# A nanobody against the FluMu N-terminal domain, swap by swap

A methionine stood at the very beginning of the target chain, offering a flexible, oily side chain for a binder to surround. The target was a Mu-like prophage FluMu N-terminal domain-containing protein from Thalassospira, and the binder was a nanobody. All structures and binding outcomes described here came from computation, and none was measured in an experiment.

Target sequence: MKSQMIIAGLIRRSGTSKKTGNQYDFWTATVLNKPIIQGVTAAAHGFDASEMSCDPAVAMTLRDSKFPVTCDAQLRLDRDNKAIIEVATPTTQKAVAA

Starting nanobody: QVQLQESGGGLVEAGGSLRLSCLGSGLTLSNYLMGWFRQAPGKEREFVASIDWYTGSTNYADSVKGRFTISRDNAKNTVYLQMSSLKPEDTAVYYCAGFRFNGFNVWGQGTQVTVSS

Here is the predicted structure of the unmutated complex.
Amino acid sequence: MKSQMIIAGLIRRSGTSKKTGNQYDFWTATVLNKPIIQGVTAAAHGFDASEMSCDPAVAMTLRDSKFPVTCDAQLRLDRDNKAIIEVATPTTQKAVAA
Amino acid sequence: QVQLQESGGGLVEAGGSLRLSCLGSGLTLSNYLMGWFRQAPGKEREFVASIDWYTGSTNYADSVKGRFTISRDNAKNTVYLQMSSLKPEDTAVYYCAGFRFNGFNVWGQGTQVTVSS
């Protein structure tokens, strides 16, 4: 599955869970969404930032980018139908509308 | 309570056309990455088409490029899949799905498309 997205940052988290003792090492992307005024969200301005899992190759490709960066992304769905960023490539040909 | 409801499926002869609709209830579809997926008997669900919320960019599986068009009507809160030049291999249950990049997703119940030779 392919989509455009705005990636505001990439964060690697690694360590040992205090609760389980298990090692973890993974990347997340901070992705900008359109805010939705619904439920307990009474008002919103700008973007609604969230974290999304991504493969380490995304961090390699974007490491020298100026963030936030608009990307063409390749996504896969996991078994829970959650999207994971497999590849993200900066695009200047589909510039973000102001 | 959020829901997606597909409609417009049916039986069509090869070379024919159908337009599928996906109506949103309890969510505004222009805020989501909207996609169409399909599943033939004995096969895994596969991606067909998507339209993003930010630029309205569309993407297609190679097997449907040039034959299928995804579009959105924000006033009707509806996403469409216009299918043309249908082939027997397009026979499947077609699902509409909506995603946000925070792990949220919602799926419709599906609509059957059957293409006869």

Residues were numbered sequentially along each chain, without an antibody numbering scheme. In the starting model, the binder's Leu33, Phe37, Phe47 and Phe99 gathered around that methionine, target Met1. The binder's CDR2 loop lay along the target's first strand, its CDR1 met the loop from target Lys34 to Gln38, and its CDR3 reached across neighboring strands.

A script chose the swaps, all in the binder. Each mutant was built on and compared with the template, meaning the best design up to that point.

## W53S

Trp53, in CDR2, rested against target Asn33 and Lys34. With serine in its place, predicted binding was stronger, and this mutant became the template.

Ser53 made no lasting contact, but its neighbors rearranged. Binder Asp52 gained a hydrogen bond to target Ser3, and binder Tyr54 left target Ile6 to bond with the backbone of target Lys34. Although binder Asn31 and Ser50 lost hydrogen bonds, removing the bulky ring may have let the loop settle better.

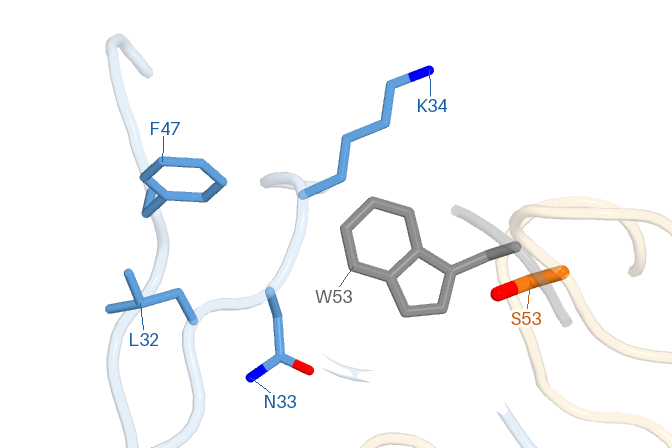
W53S, with the old side chain in gray, the new one in orange, and target Leu32, Asn33, Lys34 and Phe47 in blue. Here and below, any dashes link polar atoms that lie close in one sampled model; the text counts only contacts that most of the models share.

## L27D

Leu27, in CDR1, only grazed target Gln38. The aspartate mutant was predicted to bind more weakly and was dropped. Asp27 brushed target Ile36 and Gln38, while binder Tyr54 lost its hold on target Lys34. A charge without a partner may have unsettled the loop.

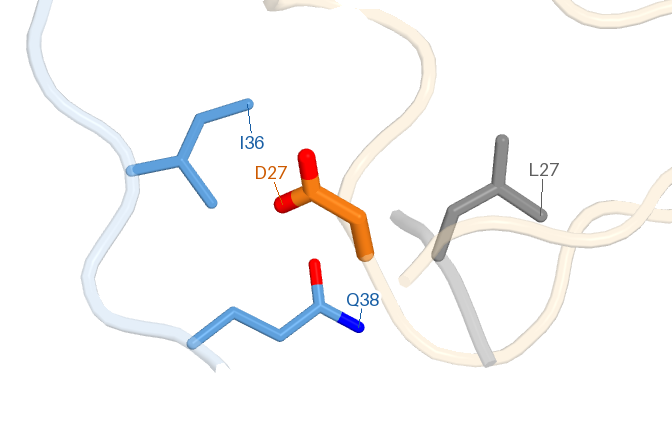
L27D beside target Ile36 and Gln38.

## S53W and F101P

Ser53 had no steady partner, whereas CDR3's Phe101 lay against target Ser3, Met5, Val31, Met52 and Leu75. Restoring tryptophan and introducing proline gave a mutant that ranked worse, so the template stayed.

Trp53 met target Lys34 again. Pro101 kept a backbone hydrogen bond to target Ser50 but packed only against target Val31 and Asn33. Since serine had already outranked tryptophan at 53, the reversal could explain the decline without implicating proline.

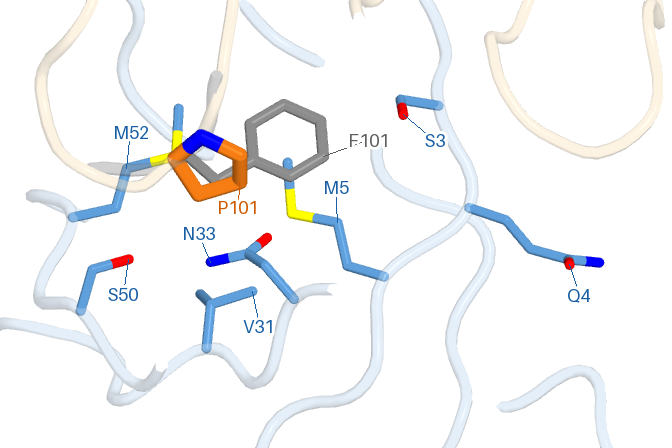
F101P among target Ser3, Met5, Val31, Asn33, Ser50 and Met52.

## T28S

Thr28, in CDR1, made glancing contact with target Gln38. Swapping it for serine left predicted affinity about the same, and threonine was retained. Ser28 had no steady partner, suggesting that the missing methyl group mattered little. Binder Tyr54 also let go of target Lys34, at no evident cost.

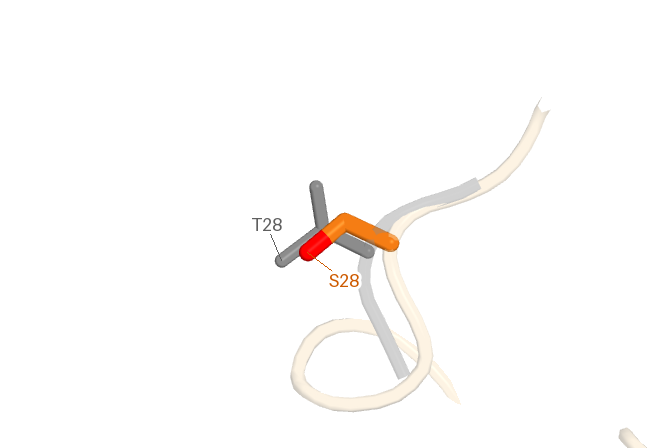
T28S, with no target residue near enough to be drawn.

## R100N

Arg100, in CDR3, lay along target Asn33 and Ile36, hydrogen-bonded to the backbone of target Lys34, and formed a salt bridge with target Asp48. Asparagine was predicted to destabilize the complex and was not kept.

Asn100 retained only the contact with target Ile36, and binder Asp52 and Tyr54 lost hydrogen bonds too. The side chain was probably too short to span this stretch of the target.

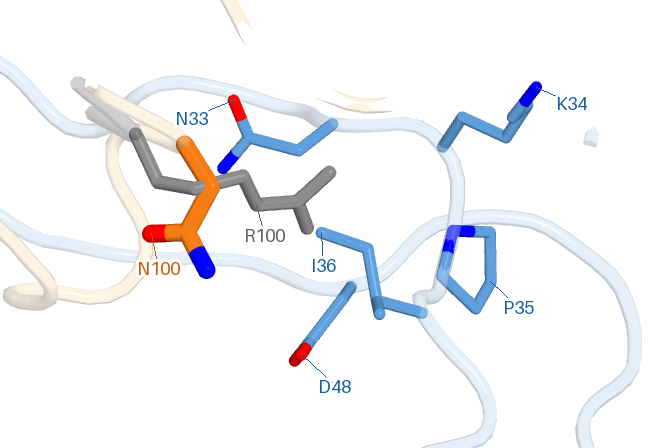
R100N near target Asn33, Lys34, Ile36 and Asp48.

## L33Y and R100Y

Leu33, in CDR1, touched target Met1 and Ser3, and Arg100 reached from target Ile36 to Asp48. With tyrosine at both positions, predicted affinity was lower, and the template stood. The model gave no reliable placement of the binder. A ring at 33 might have crowded target Met1, but the swaps could not be judged separately.

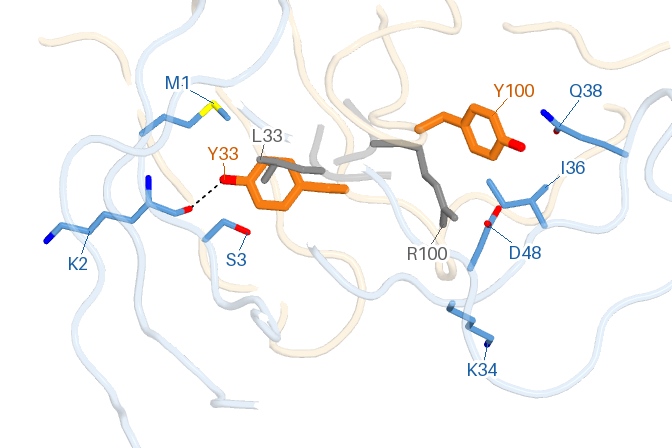
L33Y and R100Y with target Met1, Ser3, Lys34, Ile36 and Asp48.

## D52G and R100Y

Asp52, in CDR2, hydrogen-bonded to target Ser3 and the backbone of target Gln4, while Arg100 paired with target Asp48. The glycine and tyrosine combination ranked far worse and was discarded. Its position on the target was uncertain, so no contacts could explain the drop or assign it to either swap.

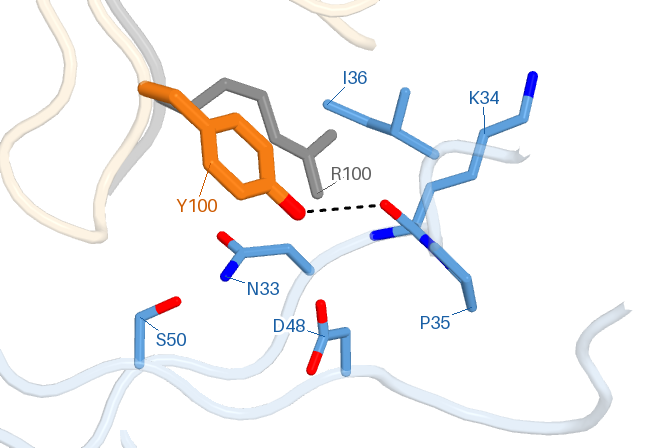
R100Y near target Asn33, Lys34, Ile36, Asp48 and Ser50.

## Y54N and F101P

Tyr54, in CDR2, leaned on target Lys34 and bonded to its backbone. Phe101 covered the nonpolar patch around target Met5. Swapping them for asparagine and proline made little difference to predicted binding, and neither was adopted.

Asn54 bonded to the backbone of target Gln4, Pro101 contacted target Val31, Asn33 and Met52, and binder Asn102 gained a backbone bond to target Ser50. These contacts may have compensated for the lost aromatic rings.

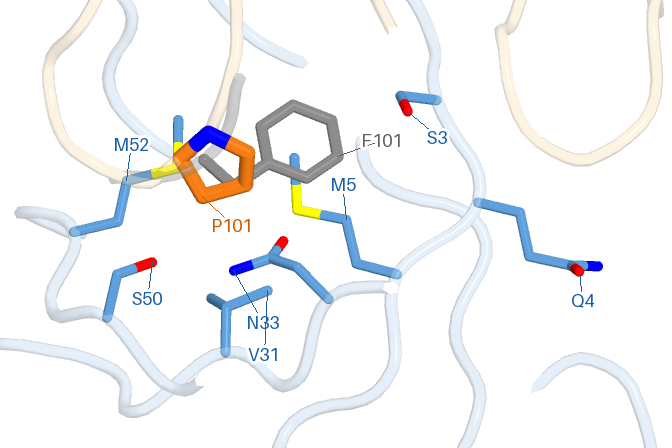
F101P with target Met5, Val31, Asn33, Ser50 and Met52.

## T28I and Y54V

Thr28 skimmed target Gln38, and Tyr54 lay against target Lys34. The mutant carrying isoleucine and valine ranked about level with the template, which stayed in place. Ile28 still only skimmed target Gln38, and Val54 scarcely reached target Gln4. Neither original contact appeared essential.

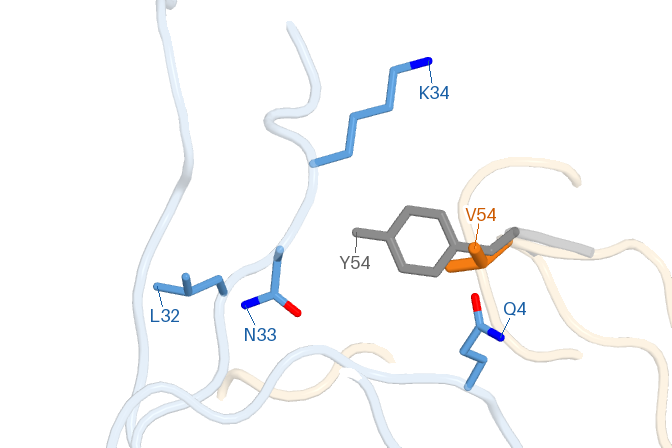
Y54V near target Gln4, Leu32, Asn33 and Lys34.

## L33M and Y54F

Leu33 sat against target Met1 and Ser3, and Tyr54 bonded to the backbone of target Lys34. Predicted binding was weaker with methionine and phenylalanine, so both were set aside.

Met33 kept target Met1 but lost Ser3, while Phe54 moved to target Gln4 and Ile6. Given the earlier tolerance at 54, a poorer fit at 33 was plausible, though not isolated.

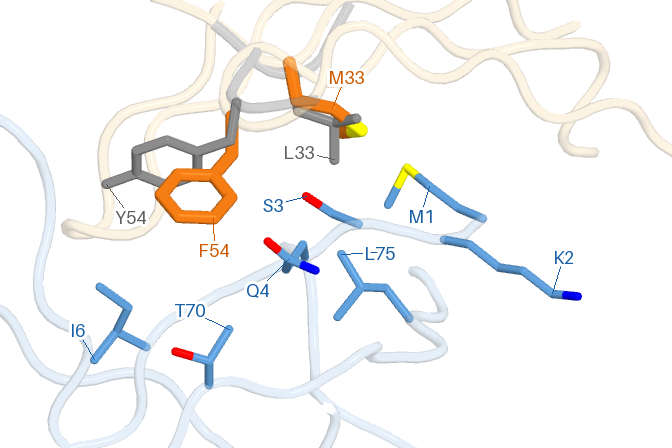
L33M and Y54F with target Met1, Ser3, Gln4 and Ile6.

## L27F and F99Y

Leu27 hardly reached target Gln38, while CDR3's Phe99 packed against target Met1 and Leu77. With phenylalanine at 27 and tyrosine at 99, predicted affinity was much lower, and the mutant was dropped. No dependable pose emerged. The added hydroxyl at 99 may have suited its oily surroundings poorly, although L27F could also have contributed.

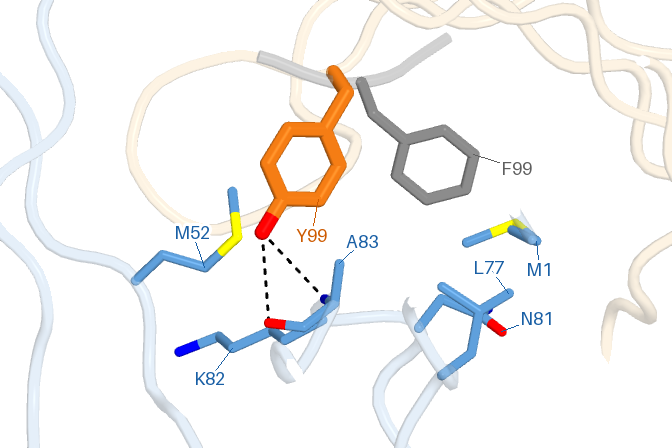
F99Y near target Met1, Met52, Leu77, Asn81 and Ala83.

## S50F and R100E

Binder Ser50, in CDR2, lightly touched target Met1 and Lys2, and Arg100 made its salt bridge to target Asp48. The phenylalanine and glutamate mutant was predicted to bind far more weakly and went no further.

The binder could not be placed with confidence. Glutamate might have been repelled by target Asp48, and a ring at 50 might have crowded target Met1.

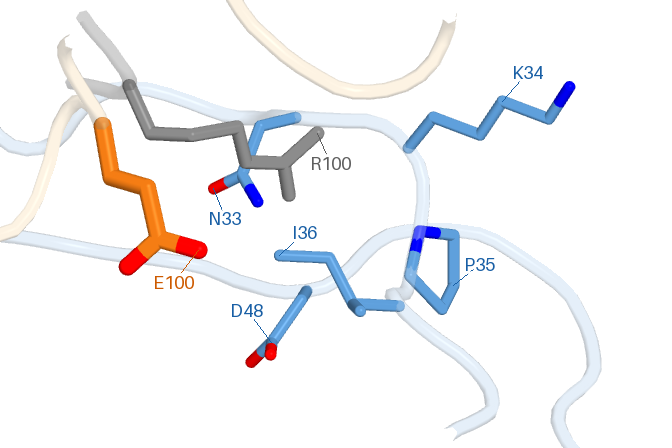
R100E beside target Asn33, Lys34, Ile36 and Asp48.

## S50A and D52G

Binder Ser50 sat at the edge of target Met1 and Lys2, and Asp52 bonded to target Ser3 and Gln4. Alanine and glycine together were predicted to stabilize the complex, and this mutant became the template.

Ala50 packed against target Met1, while Gly52 had no steady contact. Binder Asn59 regained a hydrogen bond to the backbone of target Lys2, and binder Thr55 left target Gln4. Smaller, less polar residues may have seated the strand better, though neither swap was tested alone.

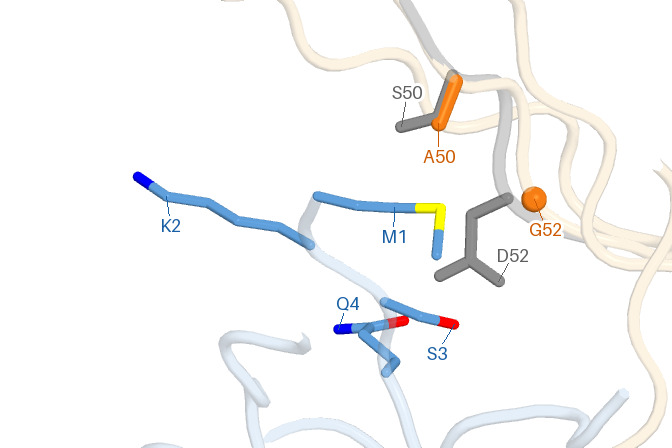
S50A and D52G along target Met1, Lys2, Ser3 and Gln4.

## G26D and N59A

Gly26, in CDR1, bonded through its backbone to target Gln38. Asn59, in CDR2, lay against target Lys2 and bonded to its backbone. Aspartate and alanine made predicted binding much weaker, and the template was unchanged.

No trustworthy pose was found. Alanine could not supply asparagine's side-chain hydrogen bond, and replacing glycine may have strained CDR1, so either could have been responsible.

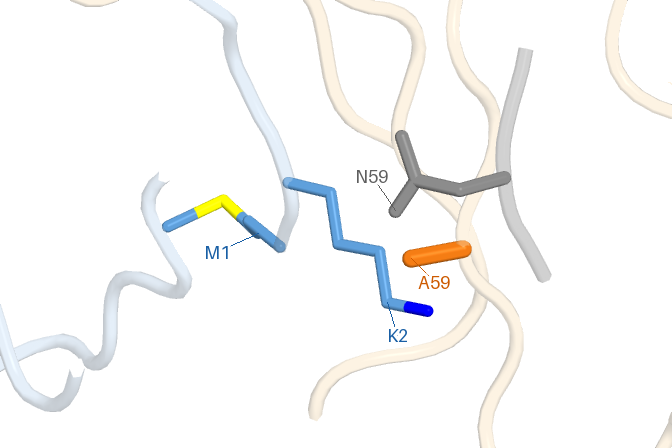
N59A next to target Met1 and Lys2.

## L27Y and F101T

Leu27 was in slight contact with target Gln38, while Phe101 covered target Met5, Val31, Met52, Leu75 and Ala98. The tyrosine and threonine mutant ranked worse and was not carried forward.

Tyr27 packed against target Gln38, but Thr101 merely brushed target Ser50 and Glu51. Unlike phenylalanine or proline, it left the nonpolar patch uncovered, which probably outweighed the new contacts.

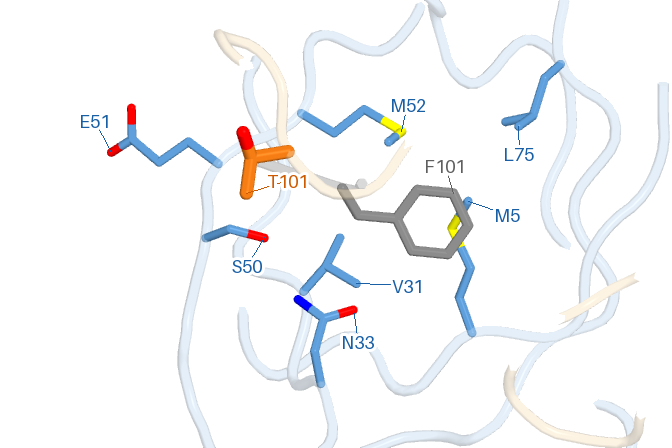
F101T with target Met5, Val31, Ser50, Glu51, Met52 and Leu75.

## F99A

Phe99 bridged target Met1 and Leu77. Alanine alone was predicted to destabilize the complex severely, so phenylalanine stayed. The model no longer settled on a convincing pose. A methyl group presumably could not fill the space between these nonpolar side chains.

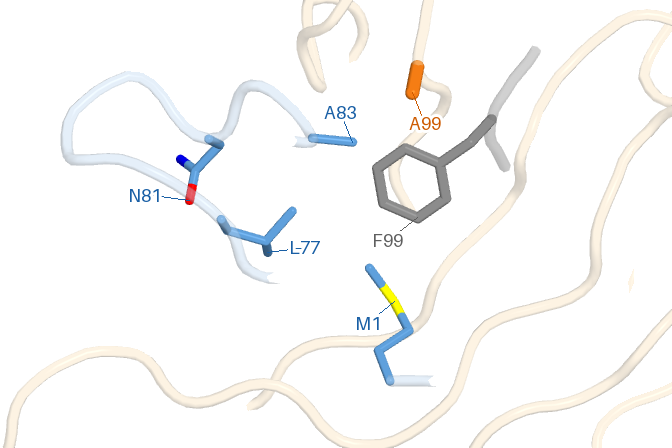
F99A near target Met1, Leu77, Asn81 and Ala83.

## L33I and Y54F

Leu33 contacted target Met1 and Ser3, and in this template Tyr54 rested on Val96 in the target's tail. Predicted affinity was far lower with isoleucine and phenylalanine, and both were rejected.

Ile33 kept target Ser3 but lost Met1, Phe54 lay against target Gln4 and Ile6, and binder Phe101 lost target Leu75. Isoleucine's branch near the backbone may have fitted poorly, but Y54F, present in the L33M mutant as well, remained a possible cause.

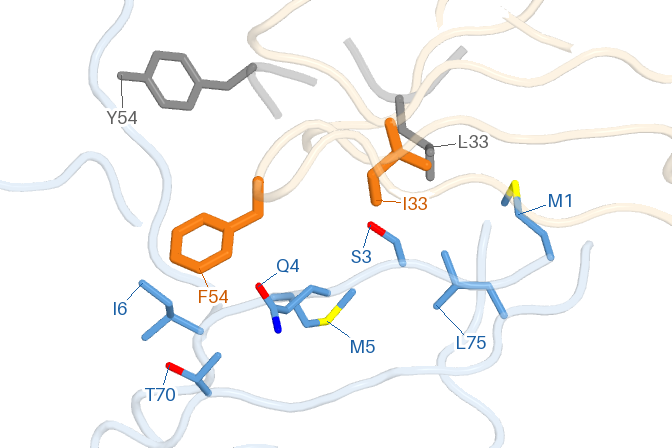
L33I and Y54F with target Met1, Ser3, Gln4, Ile6 and Leu75.

## A50P and F99S

Ala50 and Phe99 both touched target Met1, and Phe99 also met target Leu77. With proline and serine, the mutant ranked far worse, leaving the template as it was. Its pose was unresolved. Losing the ring at 99 was probably enough, as with F99A, and proline may also have distorted the binder's strand.

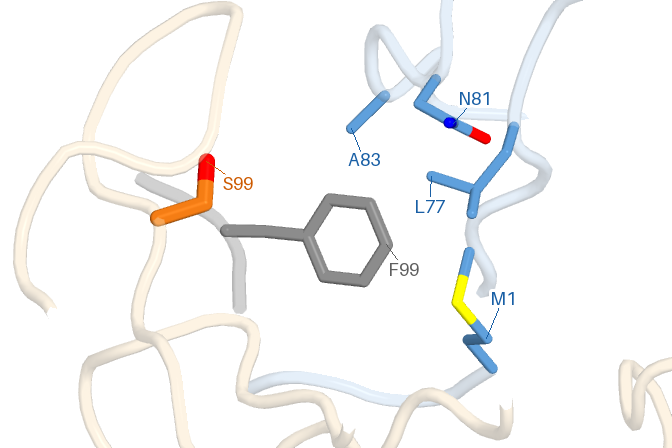
F99S near target Met1, Leu77, Asn81 and Ala83.

## T55N and R100Y

Thr55, in CDR2, had no steady partner. Arg100 now contacted target Ile36 and Ala98 and bonded to the backbones of target Lys34 and Ala98, without its earlier salt bridge. The asparagine and tyrosine mutant was predicted to bind more tightly and became the template.

Asn55 hydrogen-bonded to target Gln4. Tyr100 packed against target Asn33 and Ile36 and bonded to target Asp48 and the Lys34 backbone. Binder Arg45 and Asn105 also gained contacts with target Asn81.

Tyrosine seemed long enough to span the site, but the credit could not be divided between the swaps. D52G with R100Y had ranked far worse without S50A and T55N, so their value evidently depended on context.

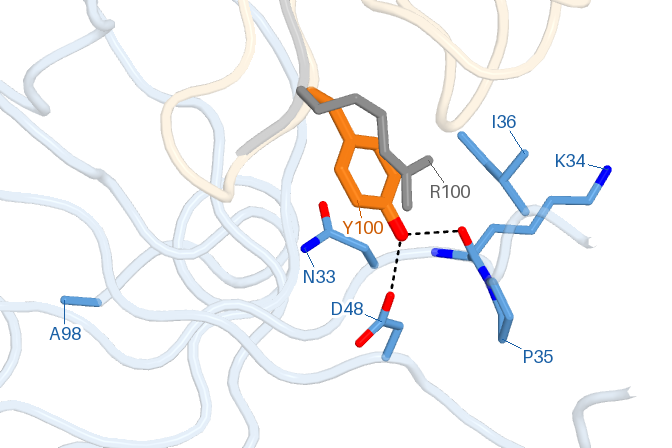
R100Y among target Asn33, Lys34, Ile36, Asp48 and Ala98.

## What the predictions favored

The best design carried S50A, D52G, W53S, T55N and R100Y. It ranked far better than the starting nanobody, and its interface was predicted with confidence.

Final nanobody: QVQLQESGGGLVEAGGSLRLSCLGSGLTLSNYLMGWFRQAPGKEREFVAAIGSYNGSTNYADSVKGRFTISRDNAKNTVYLQMSSLKPEDTAVYYCAGFYFNGFNVWGQGTQVTVSS

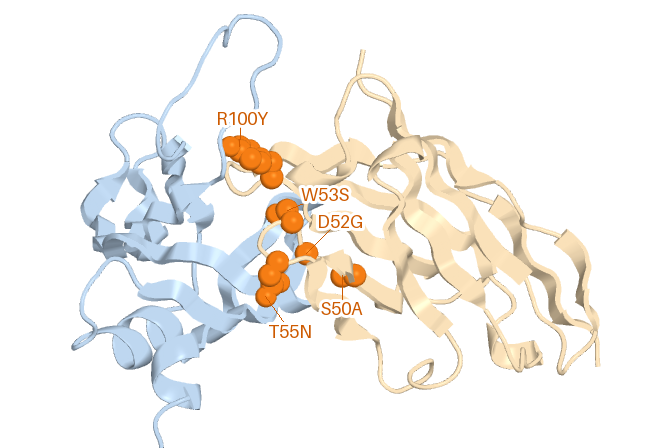
The final complex, with the target in pale blue, the binder in pale orange, and side chains that differ from the start as orange spheres.

Above all, the predictions favored a nonpolar enclosure for target Met1 and Leu77. Binder Phe99 had the clearest support, joined by Leu33 and Ala50 and by the untested framework residues Phe37, Phe47 and Trp107. The patch around target Met5, Val31 and Met52 suited nonpolar cover from binder position 101, preferably phenylalanine, although proline was tolerated alongside Y54N.

Along the target's first strand, the favored binder had small residues at 50, 52 and 53, with asparagines at 55 and 59 bonding to target Gln4 and Lys2. Binder position 100 called for a long side chain able to lie along target Ile36 and donate a hydrogen bond toward Asp48, either arginine or, in a suitable background, tyrosine. Binder positions 28 and 54 accepted some variety.

The predictions argued against shrinking binder Phe99, tryptophan at 53, aspartate at 27 and asparagine at 100. On the less certain evidence of paired swaps, they also disfavored replacing binder Leu33, Gly26 or Asn59, and placing phenylalanine or proline at 50, tyrosine at 99, glutamate at 100 or threonine at 101.